Designing an antibody Fv against a bacterial DsrE family protein

Target, a DsrE family protein: MAEELKLLIHVAQKERWDIATKNALNFLKTAKEGETLKVVLIANGDSVTRCTKCDRALFDNLKQLVLDGGKVFLCENSLRNFEIPKSRLPEVFDTVPAAIRALVDYQRDGWIYVRP

Starting Fv, with heavy chain (HC) and light chain (LC) each numbered sequentially: VH: QVQLVQSGAEVKKPGSSVKVSCKASGGSIFDYAYGWVRQAPGQGLEWVGSVIPLKGKINYARKFQGRVTITADKSSNIAYMELTSLRFEDTAVYYCARLYRGFDPDRPGHHHYAMGVWGQGTTVTVSS VL: QSALTQPPSASGSPGQSVTISCTGTYNDVGRYNYVSWYQQHAGKVPKLMIFEGKPASSGVPDRFSGSKSGNTASLTVSGLQAEDEADYYCSSNADSPLDLVFGGGTKLTVL

Computed backbone of the complex, before any changes:
């Protein structure tokens, strides 16, 4: 089995999306022969409010990340707290029930935690 | 506001093909999922297929498997539905729609879709 | 069973409440928390009325409501008005969320 490197990026503030997304894209470019790289972004708190008002540059980077095999999750509890309806949630975003639980579960499954 | 403008009415012979377009405005077609339904004269709504362009995910109704192709073109911002080997019973109004995506608070992680923003419809008539 | 079962017709007088049922199976209705509802006036494009159990937009009157129990969903129209006369379709999802399933439609007549 090829070596699997799993990066977990936590986006807790709306201002951190740009650097978090760039970190994820840069990570995926570092694959060596025989490596499988995985990256997941998990966003909670006010960071989820950025999903309805992404600027073009961020949105293009997020779409490229998904095309490159990354996954981007928003906390459902945070979406409810900010009253963000599902019709406003672009397909680049998926959801997890509670970000904090997901962060624990991913780390228990060998994902390396980074908060940019 | 997102608007969906569909191509004009088509008259086709049996055995031919039709390709209906659905142009999105107010955002990239790769931002959302899209669905296609049809309605034969005097009949109900019938699902044809759906697509998530960003993820390359496409599902067709079993009835249309092998005869329908749904695509999306990022550069033109147009979604397409092509139906081949047309029959008289394919006469219908064909609608595209941007899907609304929901998540179920009682079943976390589960998504569901509905036809949210509708195009105006394209009448396809199959006659000899 | 690719279609959900709706009564072919329903009727009520102005001001009354009318309920339209939508029955499927566990795999298309029971497993999902919500069923969506569409209104279609004659010759018009369908309109999403109920999404996730509530009015789909600010243009949908609050007198339209949706509920679900087991494999059966219901659309209730209270305070019935003449303009509510239309065809109503329910929809849900099947094995995949992208696999939409529609009901056969219910023609609502306002007496």
């Amino acid at each position: 089995m090829a070596e699997e490197l799993k990066l977990l990026i936590h986006v807790a503030q709306k201002e951190r999306w740009d650097i978090a997304t760039k970190n994820a894209l840069n990570f995926l470019k570092t694959a060596k022969e025989g490596e499988t790289l995985k990256v997941v972004l998990i966003a909670n708190g006010d960071s989820v409010t950025r999903c309805t008002k992404c600027d073009r540059a961020l949105f293009d980077n997020l779409k490229q990340l998904v095309l490159d095999g990354g996954k981007v999750f928003l906390c459902e509890n945070s979406l409810r707290n900010f009253e963000i309806p599902k019709s406003r949630l672009p397909e680049v975003f998926d959801t997890v029930p509670a970000a904090i639980r997901a962060l624990v579960d991913y780390q228990r499954d060998g994902w390396i935690y980074v908060r940019p | 506001q997102v608007q969906l403008v569909q191509s004009g009415a088509e008259v086709k012979k049996p055995g031919s093909s039709v390709k209906v377009s659905c142009k999105a405005s107010g955002g990239s077609i790769f931002d959302y999922a899209y669905g296609w339904v049809r309605q034969a004269p005097g009949q109900g709504l019938e699902w044809v297929g759906s697509v998530i362009p960003l993820k390359g995910k496409i599902n067709y109704a079993r009835k249309f498997q092998g005869r329908v192709t749904i695509t999306a073109d990022k550069s033109s911002n147009i979604a397409y539905m092509e139906l081949t080997s047309l029959r008289f019973e394919d006469t219908a109004v064909y609608y595209c729609a941007r899907l609304y995506r929901g998540f179920d608070p009682d079943r976390p992680g589960h998504h569901h879709y509905a036809m949210g923003v509708w195009g105006q419809g394209t009448t396809v008539t199959v006659s000899s | 069973q690719s279609a959900l079962t709706q009564p072919p017709s329903a009727s009520g007088s102005p001001g009354q409440s009318v309920t339209i049922s939508c029955t499927g199976t566990y795999n298309d209705v029971g497993r999902y928390n919500y069923v969506s509802w569409y209104q279609q006036h004659a010759g018009k494009v369908p309109k999403l009325m109920i999404f996730e159990g509530k009015p789909a937009s600010s243009g949908v009157p609050d007198r339209f409501s949706g509920s679900k129990s087991g494999n059966t969903a219901s659309l209730t129209v209270s305070g019935l008005q003449a303009e509510d006369e239309a065809d109503y379709y329910c929809s849900s999802n099947a094995d995949s969320p992208l696999d939409l399933v529609f009901g056969g439609g219910t023609k609502l007549t306002v007496l």

All structures and binding effects here are computed estimates that only experiments could confirm.

Problem. Do HC Y32H, A33H, G102V and F103S make the starting Fv bind better?

Solution. No, predicted binding is worse. Originally, HC Y32 rests against target P90, and HC F103 against target K86 and T95, while HC A33 and G102 contribute little contact. The variant has no reliable pose, so lost aromatic packing is only a possible cause. The start remains the running best.

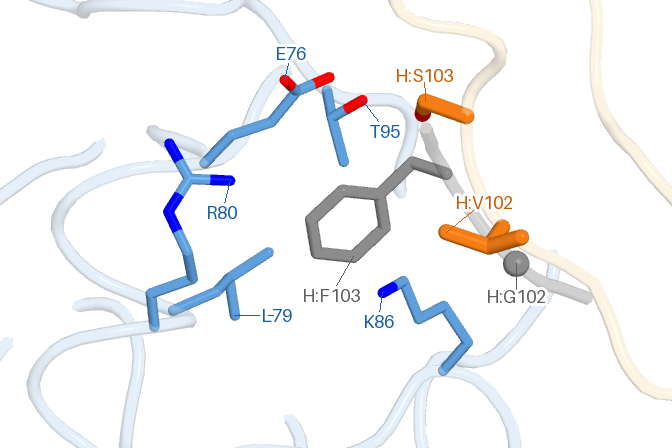
HC F103S and G102V, overlaid on the earlier pose near target K86 and T95, with old side chains gray, new ones orange and target residues blue. Here and below, any dashes link polar atoms that lie close in one sampled model; a bond that most other predictions lack is treated as absent in the text.

Problem. What verdict would you give HC R101M, F103D and H111K?

Solution. Unfavourable; modelled binding goes down. HC R101 in CDR-H3 hydrogen-bonds to the backbone of target L89, P90 and F93 and forms salt bridges with E91 and D94. Methionine can do neither and only grazes the site. HC D103 keeps contact with target K86 but loses T95. HC K111 gains a salt bridge to target D94, apparently too little compensation.

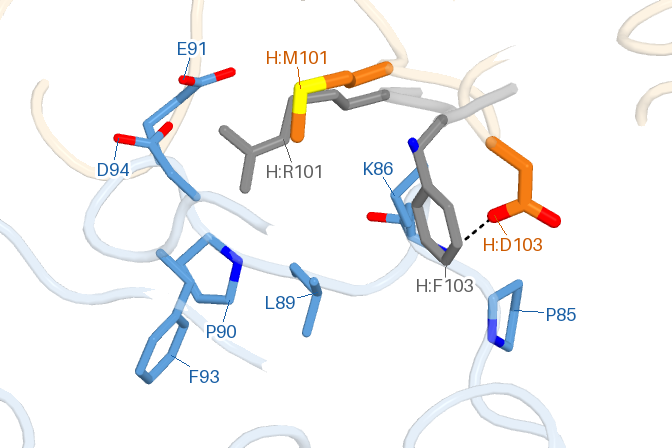
HC R101M and F103D near target K86, E91 and D94.

Problem. Categorise HC S28N, Y32L, I52V and F103L: affinity-enhancing, affinity-reducing or affinity-neutral.

Solution. Strongly affinity-reducing, by prediction. HC S28 only brushes target K63, but HC Y32, I52 and F103 lie against target P90, E91 and K86 respectively. Smaller side chains may fill those spaces poorly, though no dependable pose emerges to show it.

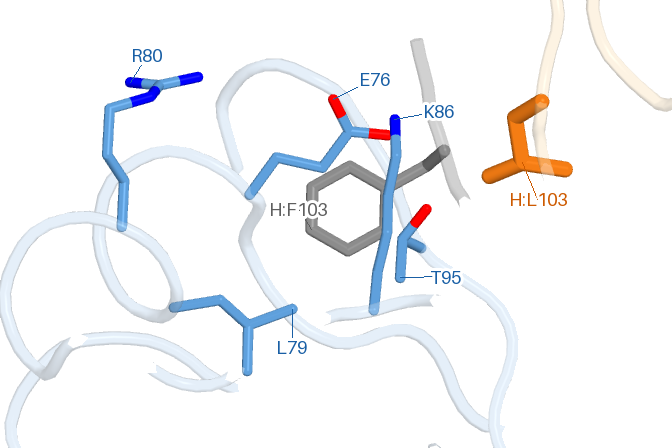
HC F103L near target K86 and T95.

Problem. Is the Fv a worse binder than the running best after HC D31N and Y100D?

Solution. No, it is predicted to bind better and becomes the running best. In CDR-H1, HC N31 trades the salt bridge with target K63 for a hydrogen bond, loses packing on F59 and keeps the backbone bond to E91. HC D100 touches target S87, as the tyrosine did. HC Y32 gains a hydrogen bond to the backbone of target R88, while HC R98 comes near that like charge. An aspartate may suit this positive neighbourhood, but neither substitution is tested alone.

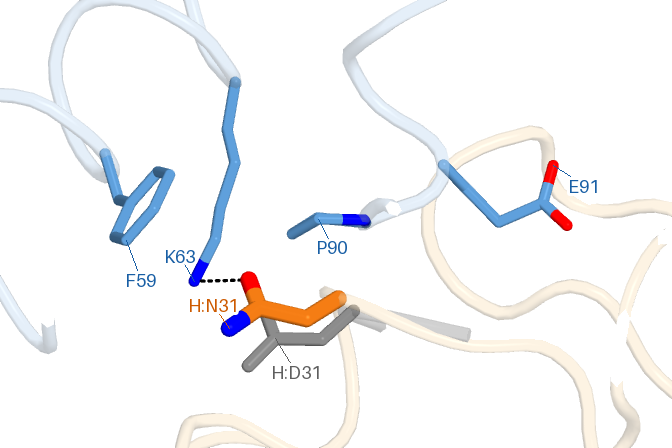
HC D31N near target F59, K63 and E91.

Problem. Sort HC G56R, D104Y and R107Y into one of three bins: stronger binder, weaker binder or no change.

Solution. A much stronger predicted binder, and the new running best. HC R56 in CDR-H2 hydrogen-bonds to the backbone of target L67, which the glycine does not engage. HC F30 now packs against target L67, HC N31 meets F59, and HC K55 bonds to the E91 backbone. The like-charge approaches of HC K74 to target K63 and HC R98 to target R88 disappear, as does the HC Y32 hydrogen bond. Positions 104 and 107 make no lasting target contact before or after, so any contribution is probably indirect.

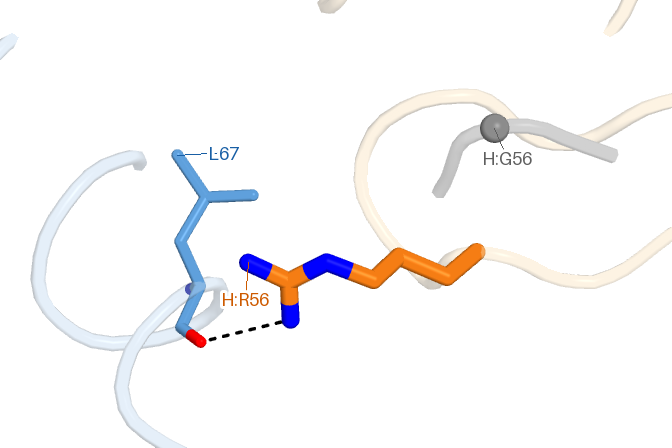
HC G56R beside target L67.

Problem. How is binding affected by HC Y32F and H110R?

Solution. Hardly at all in the prediction, so the running best stands. HC F32 sits on target P90 just as tyrosine does, suggesting that the ring matters more than the hydroxyl. HC position 110 has no stable target contact with either side chain.

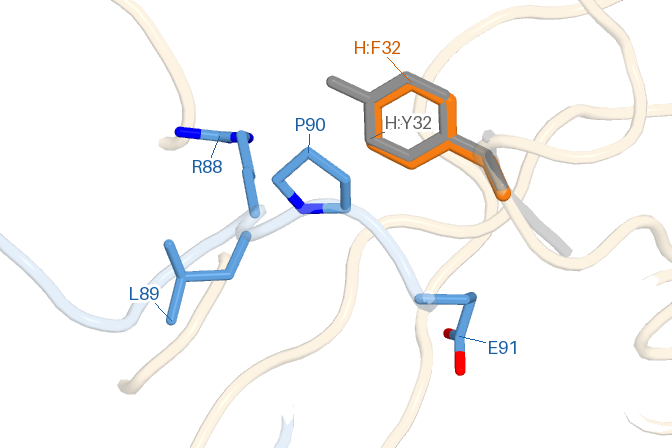
HC Y32F beside target P90 and its loop neighbours.

Problem. Do HC R56F, HC D100Y and LC F51Q improve binding?

Solution. No, computed binding is far worse. HC F56 touches target L67 but cannot supply arginine's hydrogen bond. In the running best, HC D100 forms a salt bridge with target R88, and framework LC F51 packs against the same arginine. Tyrosine keeps only the packing, and glutamine loses contact. Hydrogen bonds from HC R101 to target R88 and LC E52 to target S87 also vanish, along with HC F103 packing on K86. A loosened hold on this loop plausibly contributes.

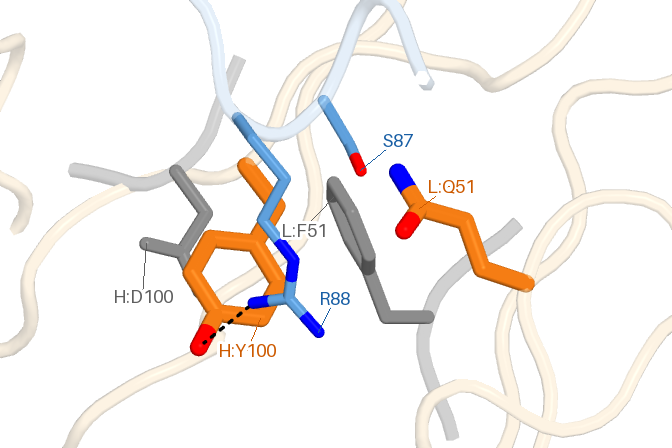
HC D100Y and LC F51Q near target S87 and R88.

Problem. What is your verdict on HC F30I, G102Y and P108A?

Solution. Very unfavourable; expected binding drops sharply. HC F30 packs against target L67, whereas isoleucine meets K63 instead. HC Y102 presses on target S87, which glycine only skims, and HC A108 retains proline's contact with target P97. These contacts do not explain so large a drop, although replacing glycine and proline could reshape CDR-H3.

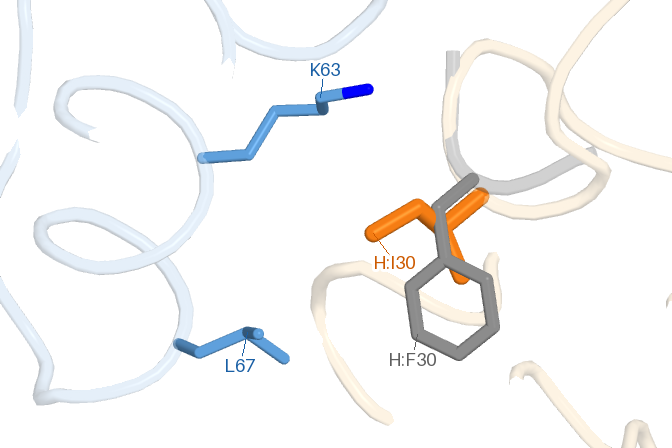
HC F30I near target K63 and L67.

Problem. Are HC I52K, R56L and P108Y affinity-enhancing, affinity-reducing or affinity-neutral?

Solution. They are predicted to reduce affinity greatly. In the running best, HC I52 lies against target E91, HC R56 bonds to the L67 backbone, and HC P108 touches P97. Leucine's side chain cannot make that bond, and lysine might crowd E91 despite its complementary charge. With no trustworthy pose, these remain guesses.

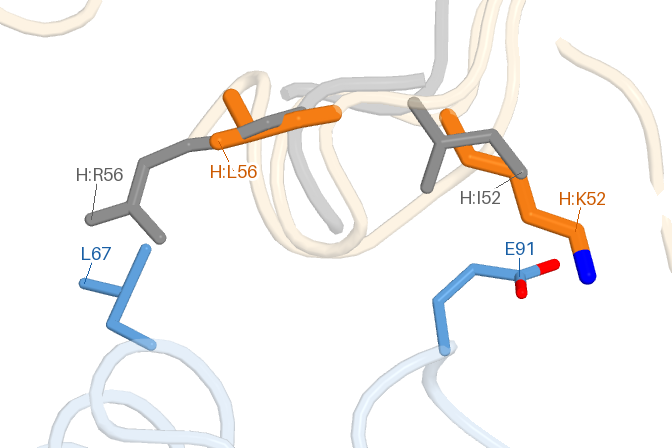
HC I52K and R56L near target E91 and L67.

Problem. Is the Fv a worse binder than the running best after HC Y32S, HC K55Y and LC F51G?

Solution. Yes, far worse in the model, which finds no convincing pose. HC K55 forms salt bridges with target E91 and D94, and tyrosine lacks the necessary charge. The other substitutions remove the rings resting on target P90 and R88. Any of these losses could matter.

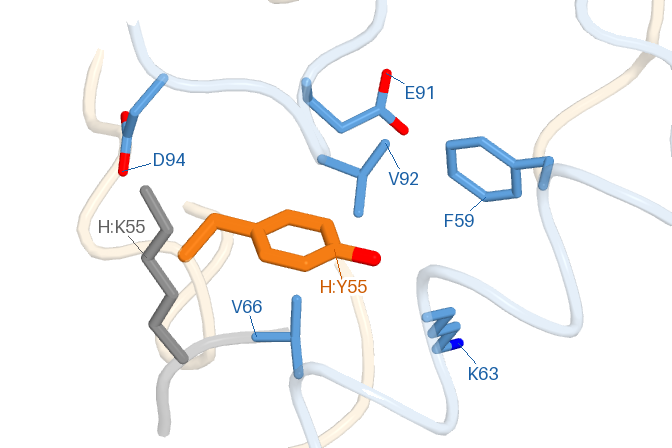
HC K55Y near target E91 and D94.

Problem. Which bin takes HC N31D, P53L, R56G and D100Y: stronger binder, weaker binder or no change?

Solution. Weaker binder, by a large computed margin. HC D31 regains the salt bridge to target K63, but HC G56 loses the bond to L67, and HC Y100 packs on S87 and R88 without a salt bridge. HC F30 also leaves target L67, and HC K55 loses its links to D94 and the E91 backbone. HC position 53 makes no steady contact either way. The combined losses seem to outweigh the restored charge pair.

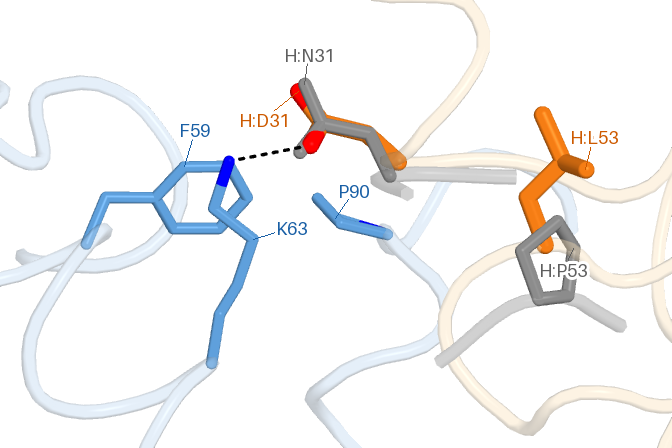
HC N31D and P53L near target F59, K63 and P90.

Problem. What happens to binding with HC N31D and LC D28N, V29I and D99N?

Solution. It improves in the prediction, making this the running best. HC D31 turns the hydrogen bond with target K63 into a salt bridge and keeps its F59 and E91 contacts, this time with HC R56 and D100 retained. HC P108 loses contact with target P97. The LC positions do not engage the target before or after. The salt bridge is a plausible benefit, but indirect LC effects cannot be excluded.

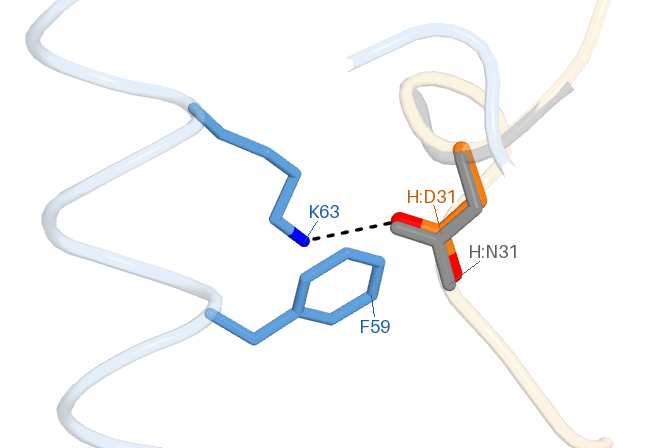
HC N31D near target F59 and K63.

Problem. Do HC F30Y, Y32D, L54G and G102P make the Fv bind better?

Solution. No, predicted binding is much worse, and the pose is unresolved. HC L54 nestles among target K63, V66, L67, E91 and V92, so glycine would probably leave a cavity. Aspartate removes the HC Y32 ring from target P90. HC F30, against target L67, gains a hydroxyl, and proline may constrain CDR-H3 beside target S87. Their separate effects are unknown.

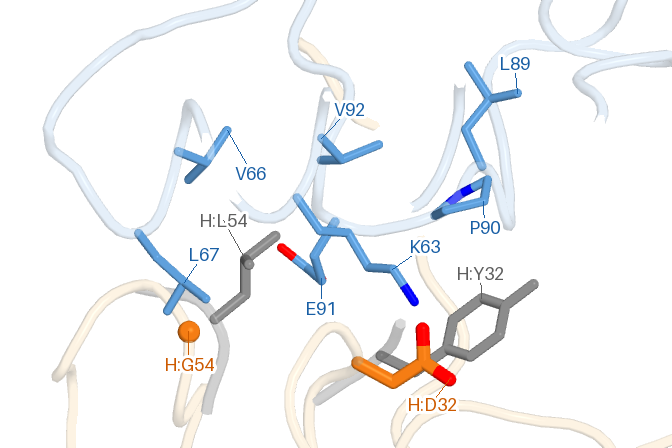
HC L54G and Y32D, overlaid on the earlier pose near target V66, L67, P90 and V92.

Problem. How would you judge HC D31V, F103W and Y113G?

Solution. Unfavourable; modelled binding falls steeply. Valine cannot replace the HC D31 salt bridge to target K63, and glycine removes the packing and hydrogen bond of HC Y113 with target E91. Tryptophan may fit poorly where HC F103 meets target K86 and S87. No credible pose is available to check these ideas.

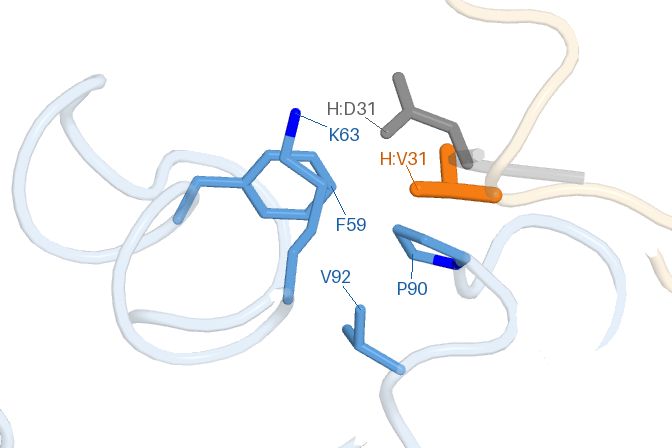
HC D31V near target F59 and K63.

The overall best design carries HC G56R, Y100D, D104Y and R107Y with LC D28N, V29I and D99N, and has aspartate back at HC 31. It has a confident modelled interface and is predicted to bind far better than the start.

Final sequence: VH: QVQLVQSGAEVKKPGSSVKVSCKASGGSIFDYAYGWVRQAPGQGLEWVGSVIPLKRKINYARKFQGRVTITADKSSNIAYMELTSLRFEDTAVYYCARLDRGFYPDYPGHHHYAMGVWGQGTTVTVSS VL: QSALTQPPSASGSPGQSVTISCTGTYNNIGRYNYVSWYQQHAGKVPKLMIFEGKPASSGVPDRFSGSKSGNTASLTVSGLQAEDEADYYCSSNADSPLNLVFGGGTKLTVL

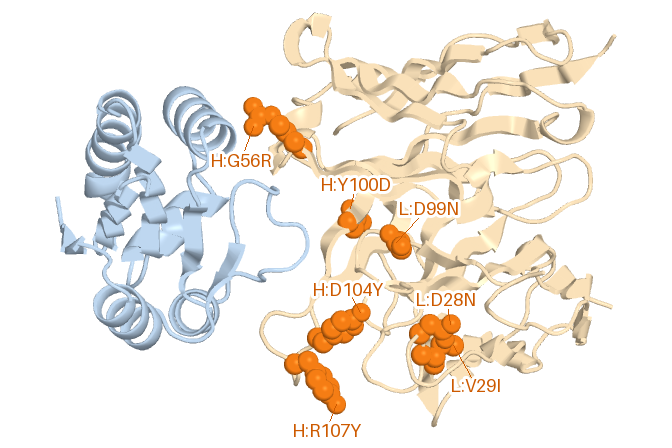
The final complex, with the target pale blue, the binder pale orange and side chains that differ from the start as orange spheres.

The predictions favour a binder that grips both the target's K86 to F93 loop and its helical face from F59 to L67. Target E91 and D94 call for positive side chains at HC K55 and R101, which also bond to the loop backbone, with HC I52 and Y113 packed against E91. Target R88 suits an acidic HC D100 alongside aromatic LC F51, and LC E52 offers a hydrogen bond to target S87. Target P90 takes tyrosine or phenylalanine at HC 32, and target K86 and S87 take phenylalanine at HC 103.

On the helix, the predictions favour hydrophobic HC L54 and F30 around target L67, arginine at HC 56 to reach its backbone, and aspartate at HC 31 facing target K63, although asparagine also works. They discourage neutralising HC K55, D100 or R101, shrinking the packing residues, and replacing HC G102. Because substitutions come in groups, these preferences are inferences from combinations.